The target is a helix-turn-helix transcriptional regulator from Bacillus, or possibly one domain of it: MEIDLSNLSLGEKLRLKRRLGNLSQVQLCLELGLSHTDVPVISQIENGHIEKLPKKFVEPINKYLDIKE

The starting design is a 92-residue minibinder: MSEEEAEEELRELRKAIKDQKKIAEEYKGEPVSPEQVEDLREQVEYFKGYLEEIKADPTISAEDKEKIAKAIEELIRVFEEHYRELLRRLLQ

This is the structural model for those sequences.
């Protein structure tokens, strides 16, 4: 069964895909080439507390969330 | 670990501490989910392991080791406090 992501916020999409991939937030950071100390920022993003992604995170997260162009 | 690498790690750890304290403050007005509690538990476990790696690393100067370990300990404390509070609310 495919999950319909069209109604989810960016943070909700990120958390869902990460958890479906069985990744902790720190593992996600490391897999995306970010720092293990970026975890609080990942948490802020997933919780919807950041309206605009910081520049460092834009490309890694967009690539990770490539839901099919 | 070079002096430059140690300085960068300290800077990143201190930023992480600041960021996590902000998140902990924000949780006060928000629903708690099991996923958030589990995420915090995983971070506590990870950084406890990292702390032991830093303490055991013979390539890190004693001065840098002390500074970095202290920062990791503070980050763990902030994660643990947040974890305990969210877990308590979830289990009510």
């Amino acid at each position: 069964m495919e999950i319909d992501l069209s109604n989810l916020s960016l943070g909700e999409k990120l958390r869902l895909k990460r958890r479906l991939g069985n990744l902790s937030q720190v593992q996600l950071c490391l897999e995306l080439g970010l720092s293990h100390t970026d975890v609080p920022v990942i948490s802020q993003i997933e919780n919807g507390h950041i309206e605009k992604l910081p520049k460092k995170f834009v490309e890694p997260i967009n690539k990770y969330l490539d839901i099919k162009e | 670990m070079s002096e430059e690498e140690a300085e960068e790690e300290l800077r990143e750890l201190r930023k992480a501490i600041k960021d996590q304290k902000k998140i902990a403050e924000e949780y006060k007005g928000e629903p708690v989910s099991p996923e958030q509690v589990e995420d915090l538990r995983e971070q506590v476990e990870y950084f406890k392991g990292y702390l032991e790696e830093i303490k055991a690393d013979p390539t890190i100067s004693a001065e840098d080791k002390e500074k970095i370990a202290k920062a990791i300990e503070e980050l763990i404390r902030v994660f643990e406090e947040h974890y305990r509070e969210l877990l308590r609310r979830l289990l009510q």

The site is mostly helical. The binder's first helix runs along target T37, P40 and Q44 toward H49, which sits in a loop. Its second helix passes target N47, a basic patch made of R15, R18 and R19, and then Q25, V26 and H36. Every structure and binding outcome here is computed, and none is measured. Mutations are always in the binder, and each candidate is built on the running best and compared with it.

The first candidate is E12K+F79H. E12, in the first helix, hydrogen-bonds to target S35 and T37, while F79, in the third, only grazes V39 and P40. The predicted verdict on binding is unfavorable, and the pair is dropped. K12 still rests against T37 but without the hydrogen bonds, and H79 makes no consistent contact. Either change could be responsible.

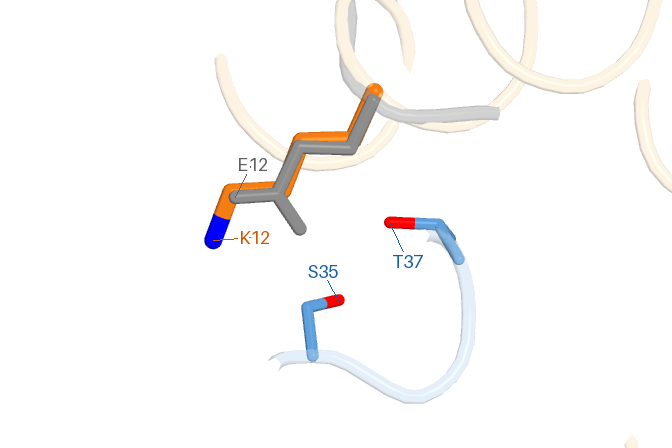
E12K beside target S35 and T37, with the old side chain in gray, the new one in orange and target residues in blue. Throughout, dashed lines are the polar contacts of just the one model drawn; some don't hold up in repeat predictions, and the text doesn't count them.

D39L changes a second-helix aspartate that forms salt bridges with target R18 and R19 and hydrogen-bonds to Q25, though it also lies near the like charge of E46. Predicted binding gets much worse. Leucine keeps only the packing against Q25, and binder Q36 loses its hydrogen bond to N47. Putting a hydrocarbon among arginines probably costs far more than relieving the repulsion from E46 returns.

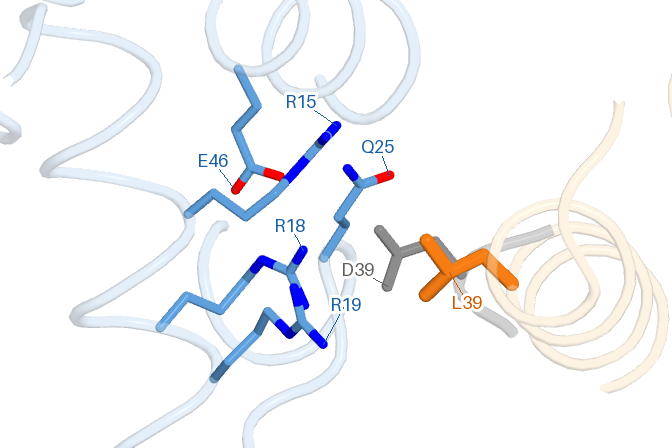
D39L with target R15, R18, R19, Q25 and E46.

E9L+E42D alters two glutamates: E9 in the first helix, which hydrogen-bonds to target H36, and E42 in the second, which pairs with R19 and touches S24. The model suggests that this lowers affinity. L9 has no lasting contact, and the shorter D42 loses R19, which binder E38 picks up instead. Both positions give up a polar interaction, so the cost cannot be assigned to either.

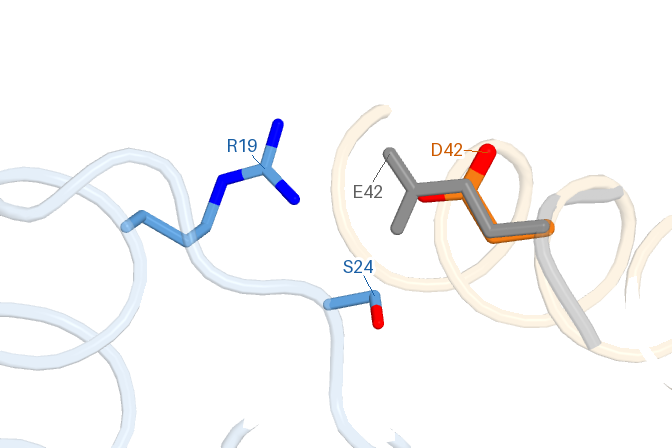
E42D with target R19 and S24.

E30A trims a glutamate in the loop after the first helix, where it lies against target H49 and hydrogen-bonds to it. This may leave the binder about as potent as the running best, by the prediction, and it is not kept. Alanine hardly reaches H49, while binder E26 gains a hydrogen bond to Q44. The loop contact seems dispensable, perhaps because E26 also attends to the histidine.

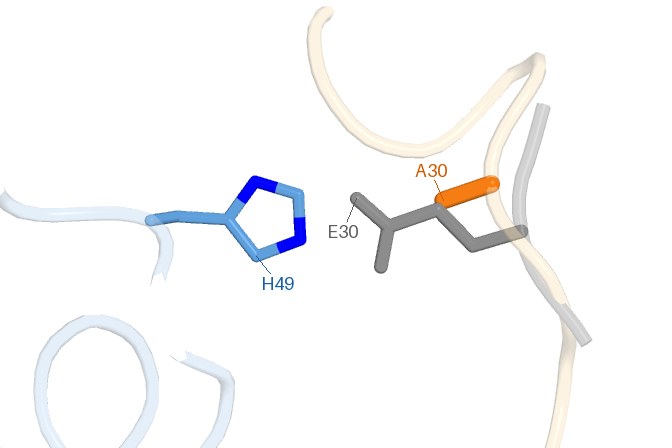
E30A with target H49.

I23M replaces a first-helix isoleucine that packs against target P40 and Q44. It is expected to leave the complex essentially unchanged in strength, so the starting design stands. Methionine lies against S43 and Q44, and binder D19 gains a backbone hydrogen bond to Q44. The flexible side chain appears to trade one patch of surface for another at no net profit.

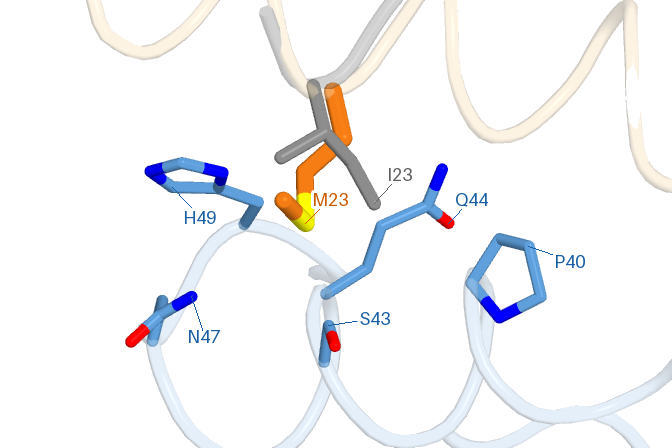
I23M with target P40, S43, Q44, N47 and H49.

D19E+Q43N lengthens one side chain and shortens another. D19, in the first helix, rests on target P40, and Q43, in the second, hydrogen-bonds to Q25 and touches V39. This variant is predicted to bind better and becomes the running best. E19 keeps P40 and adds a hydrogen bond to Q44. N43 keeps the bond to Q25 but leaves V39, which binder F79 now packs against, and binder E12 loses its hydrogen bond to T37. Extra reach at 19 and extra room near V39 are both plausible reasons, and the pair does not separate them.

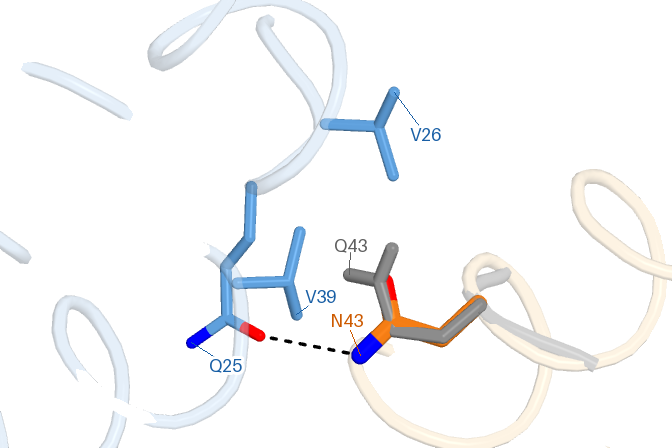
Q43N with target Q25, V26 and V39.

In E26A+F47K, the first-helix glutamate hydrogen-bonds to target H49, and the second-helix phenylalanine packs against H36. The computed verdict is strongly unfavorable. The model cannot place the binder with any confidence, so there are no new contacts to read. Exchanging an aromatic ring for a charge could disturb the interface or the binder's own packing, but the loss of E26 may also contribute.

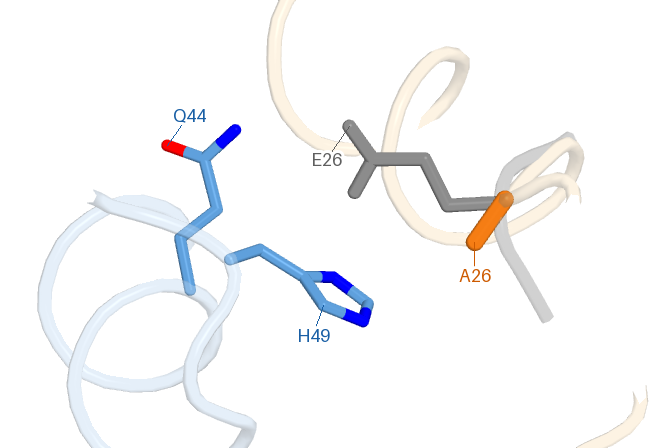
E26A with target Q44 and H49.

L13N puts a small amide in place of a first-helix leucine that sits against target T37. Binding gets much worse in the prediction. N13 scarcely meets T37, binder E9 and Y46 both lose their hydrogen bonds to H36, and Q20 comes off P40. The spread of these losses suggests that bulk at 13 helps seat both helices, and asparagine's poor helix propensity may add to the problem.

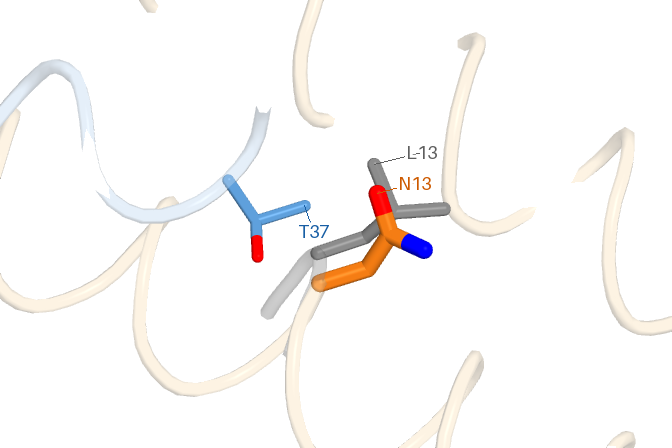
L13N with target T37.

Next is E12I+E42D. In the running best, E12 packs against target T37 near the like charge of D38, and E42 contacts R19 and S24. According to the model, affinity probably falls sharply. I12 keeps the T37 packing, D42 again cedes R19 to binder E38, and E9 loses its bond to H36. E42D has now appeared in two weaker pairs, which is suspicious but does not isolate it.

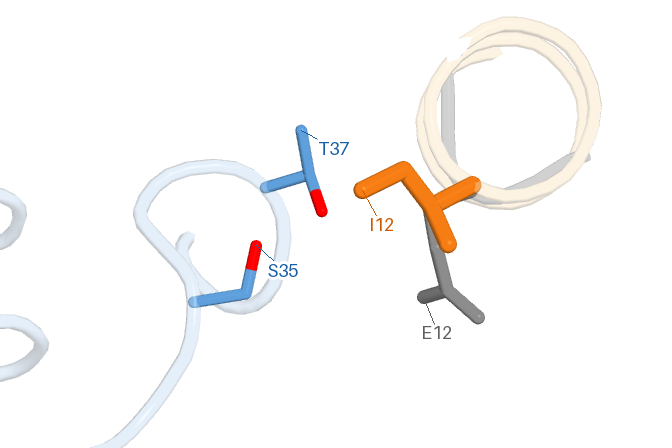
E12I with target S35 and T37.

E12K, now alone, reverses the charge on the side chain that lies against target T37 and close to D38. The binder is predicted to be roughly as potent as the running best, which stays. Lysine keeps the T37 contact, and removing the like-charge pairing brings no evident gain. This points toward F79H as the trouble in the first candidate, although the background has changed since then.

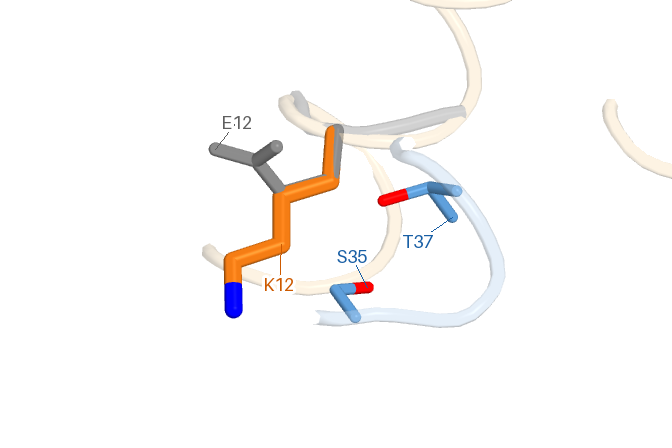
E12K with target S35 and T37.

E12Y puts an aromatic ring at the same position, in place of the glutamate against target T37. It is expected to weaken the complex. Tyrosine still touches T37 and nothing else shifts, so the contacts offer no explanation. Since glutamate and lysine do equally well, the position may prefer a flexible, well-solvated side chain of either charge.

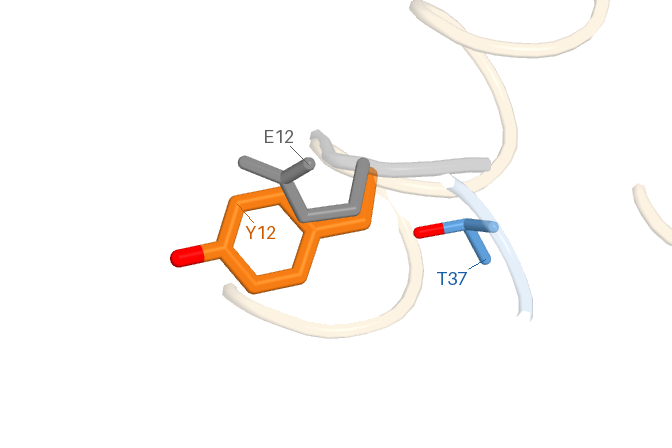
E12Y with target T37.

E42Q neutralizes the glutamate that pairs with target R19 and touches S24, while keeping its length. The modelled interface binds about the same, and the mutation is not adopted. Q42 loses the salt bridge and only brushes S24, so that bridge seems to be worth little. If E42D did contribute to the earlier losses, aspartate's shorter reach or poorer fit in a helix is a likelier cause.

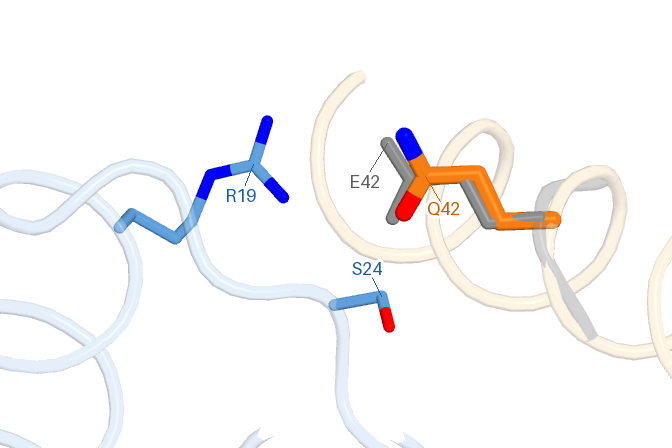
E42Q with target R19 and S24.

Q36I+F47I introduces two isoleucines into the second helix, where Q36 hydrogen-bonds to target N47 and F47 lies against H36. The predicted effect on binding is very unfavorable, and no reliable binding arrangement emerges. Both candidates that replace F47 have ended this way, which hints that the ring matters. Each carries another mutation, however, and here isoleucine cannot supply the hydrogen bond of Q36.

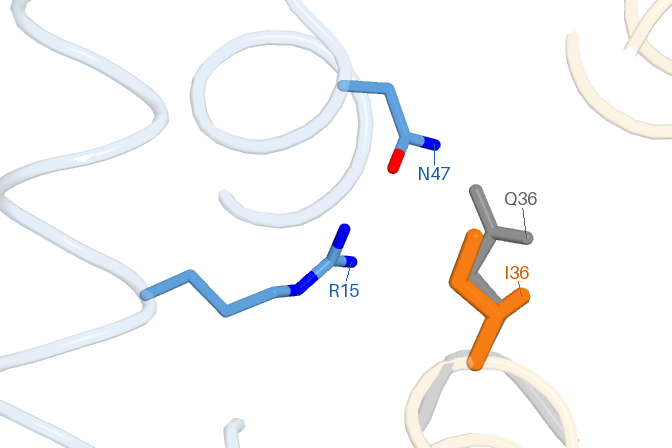
Q36I with target R15 and N47.

E12K+Y50L combines the charge reversal beside target T37 with a change to a second-helix tyrosine that packs against H36. Predicted binding stays about where it was, and the running best is retained. K12 still meets T37, and L50 still meets H36. As E12K alone is neutral, leucine appears to be an adequate substitute for the ring at 50.

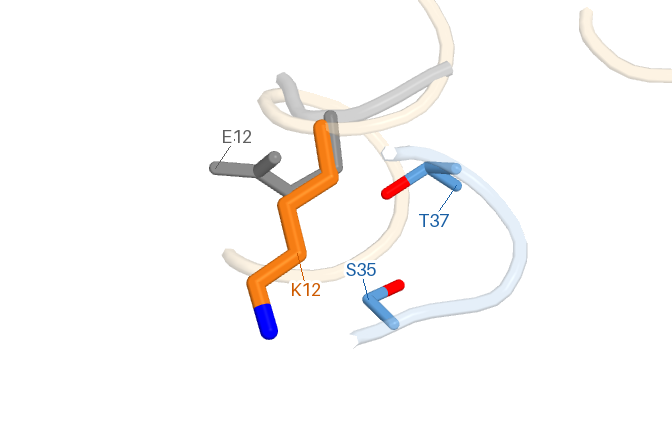
E12K with target S35 and T37.

E26D shortens the glutamate that lies on target H49 and hydrogen-bonds to it. The model indicates little or no change in affinity, and it is not kept. Aspartate falls almost out of reach of H49, so this contact, like that of E30, seems individually expendable. That makes F47K the likelier culprit in the earlier E26A+F47K pair, though alanine at 26 is untested alone.

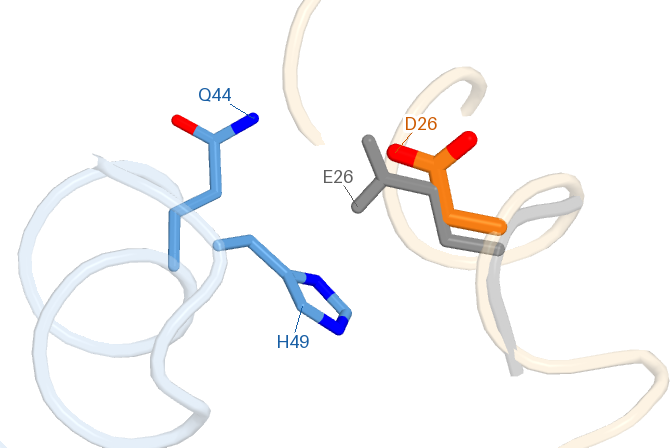
E26D with target Q44 and H49.

L13Y+K22S changes two first-helix residues, the leucine against target T37 and a lysine that just skims Q44. The prediction leaves the binder about equally potent, so neither is carried forward. Y13 keeps the T37 packing and hydrogen-bonds to H36, while binder E9 loses its own bond to that histidine, and S22 makes no consistent contact. This fits a need for bulk at 13, which tyrosine supplies and asparagine does not.

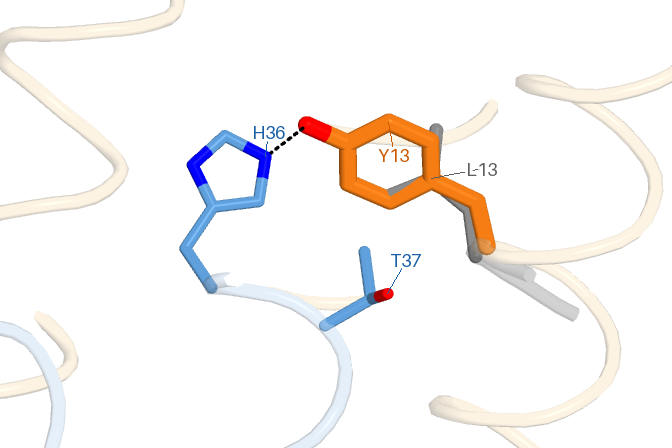
L13Y with target H36 and T37.

Y27Q replaces a tyrosine near the end of the first helix that, in the running best, hydrogen-bonds to target N47 and packs against N47 and H49. It is expected to strengthen the complex, and it becomes the new running best. Q27 makes only glancing contact with either residue, so the contacts do not account for the gain. Possibly the ring crowds this end of the interface and a slimmer side chain lets the helices settle.

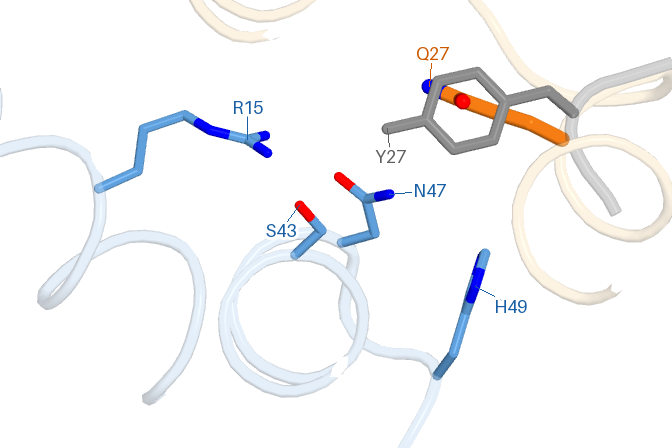
Y27Q with target R15, S43, N47 and H49.

D39N removes the charge but keeps the shape of the aspartate, which now forms salt bridges with target R15, R18 and R19 and packs against Q25. This variant is predicted to bind worse. N39 retains only the Q25 packing. Binder E35 takes up R15 and R18, but the hydrogen bonds from binder E19, E26 and Q36 disappear. With both leucine and asparagine falling short, the negative charge at 39 is very likely what counts.

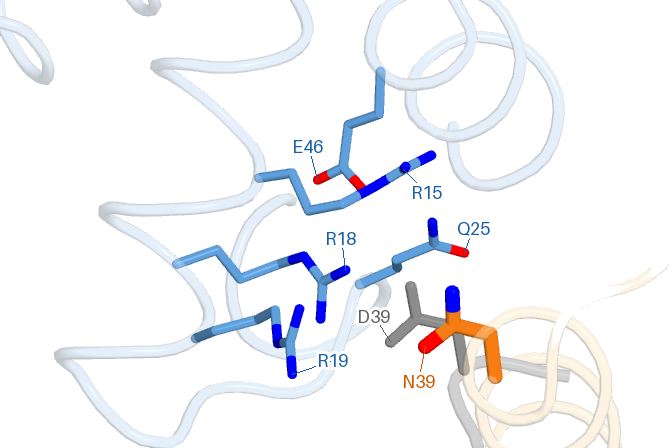
D39N with target R15, R18, R19, Q25 and E46.

I23L moves the branch point of the side chain that packs against target P40 and Q44. The computed verdict is favorable, and the mutation is kept. L23 lies against S43 and Q44, while binder E19 shifts from P40 to V41 and adds a backbone hydrogen bond to Q44. Methionine reached the same residues on an earlier background without a gain, so the contacts alone do not explain this. Leucine's compact shape may simply fit better.

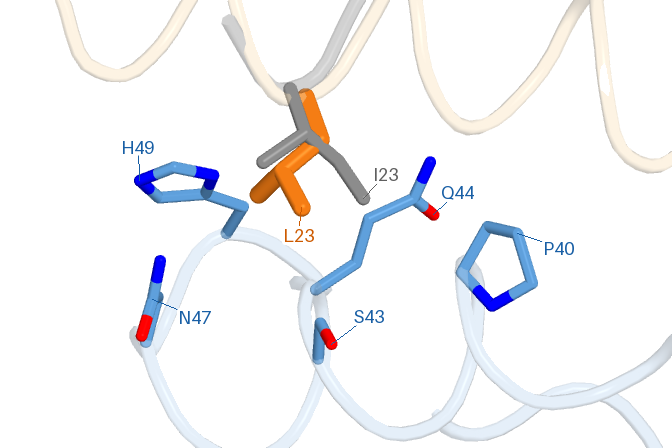
I23L with target P40, S43, Q44, N47 and H49.

The best design overall carries D19E+I23L+Y27Q+Q43N. It is predicted to bind far better than the start, with a confidently modelled interface: MSEEEAEEELRELRKAIKEQKKLAEEQKGEPVSPEQVEDLRENVEYFKGYLEEIKADPTISAEDKEKIAKAIEELIRVFEEHYRELLRRLLQ

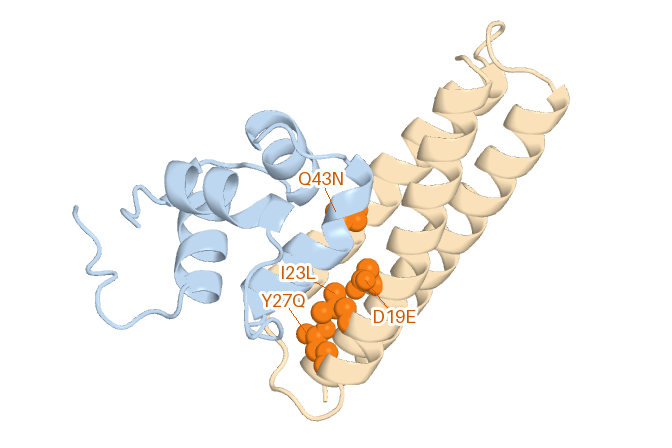
The whole final complex, with the target in pale blue, the binder in pale orange and the side chains that differ from the start as orange spheres.

What the predictions favor against this target is, most clearly, a negative charge at binder position 39 facing the target's arginine patch, and a bulky side chain at 13 against target T37. Farther along the first helix they favor leucine at 23 against S43 and Q44, and glutamine over tyrosine at 27. Glutamate at 19 and asparagine at 43, hydrogen-bonding to target Q44 and Q25 respectively, are favored as a pair. Binder F47 against H36 and F79 against V39 look worth preserving, as do the hydrogen bonds of E9 and Q36, though none of these was changed alone.

The edges are more forgiving in the model. Either of the binder's contacts with H49 from 26 and 30 can be given up, position 42 accepts glutamine, 50 accepts leucine, and 12 takes either glutamate or lysine. The changes to avoid are a neutral residue at 39, a small polar one at 13, tyrosine at 12 and, less certainly, aspartate at 42.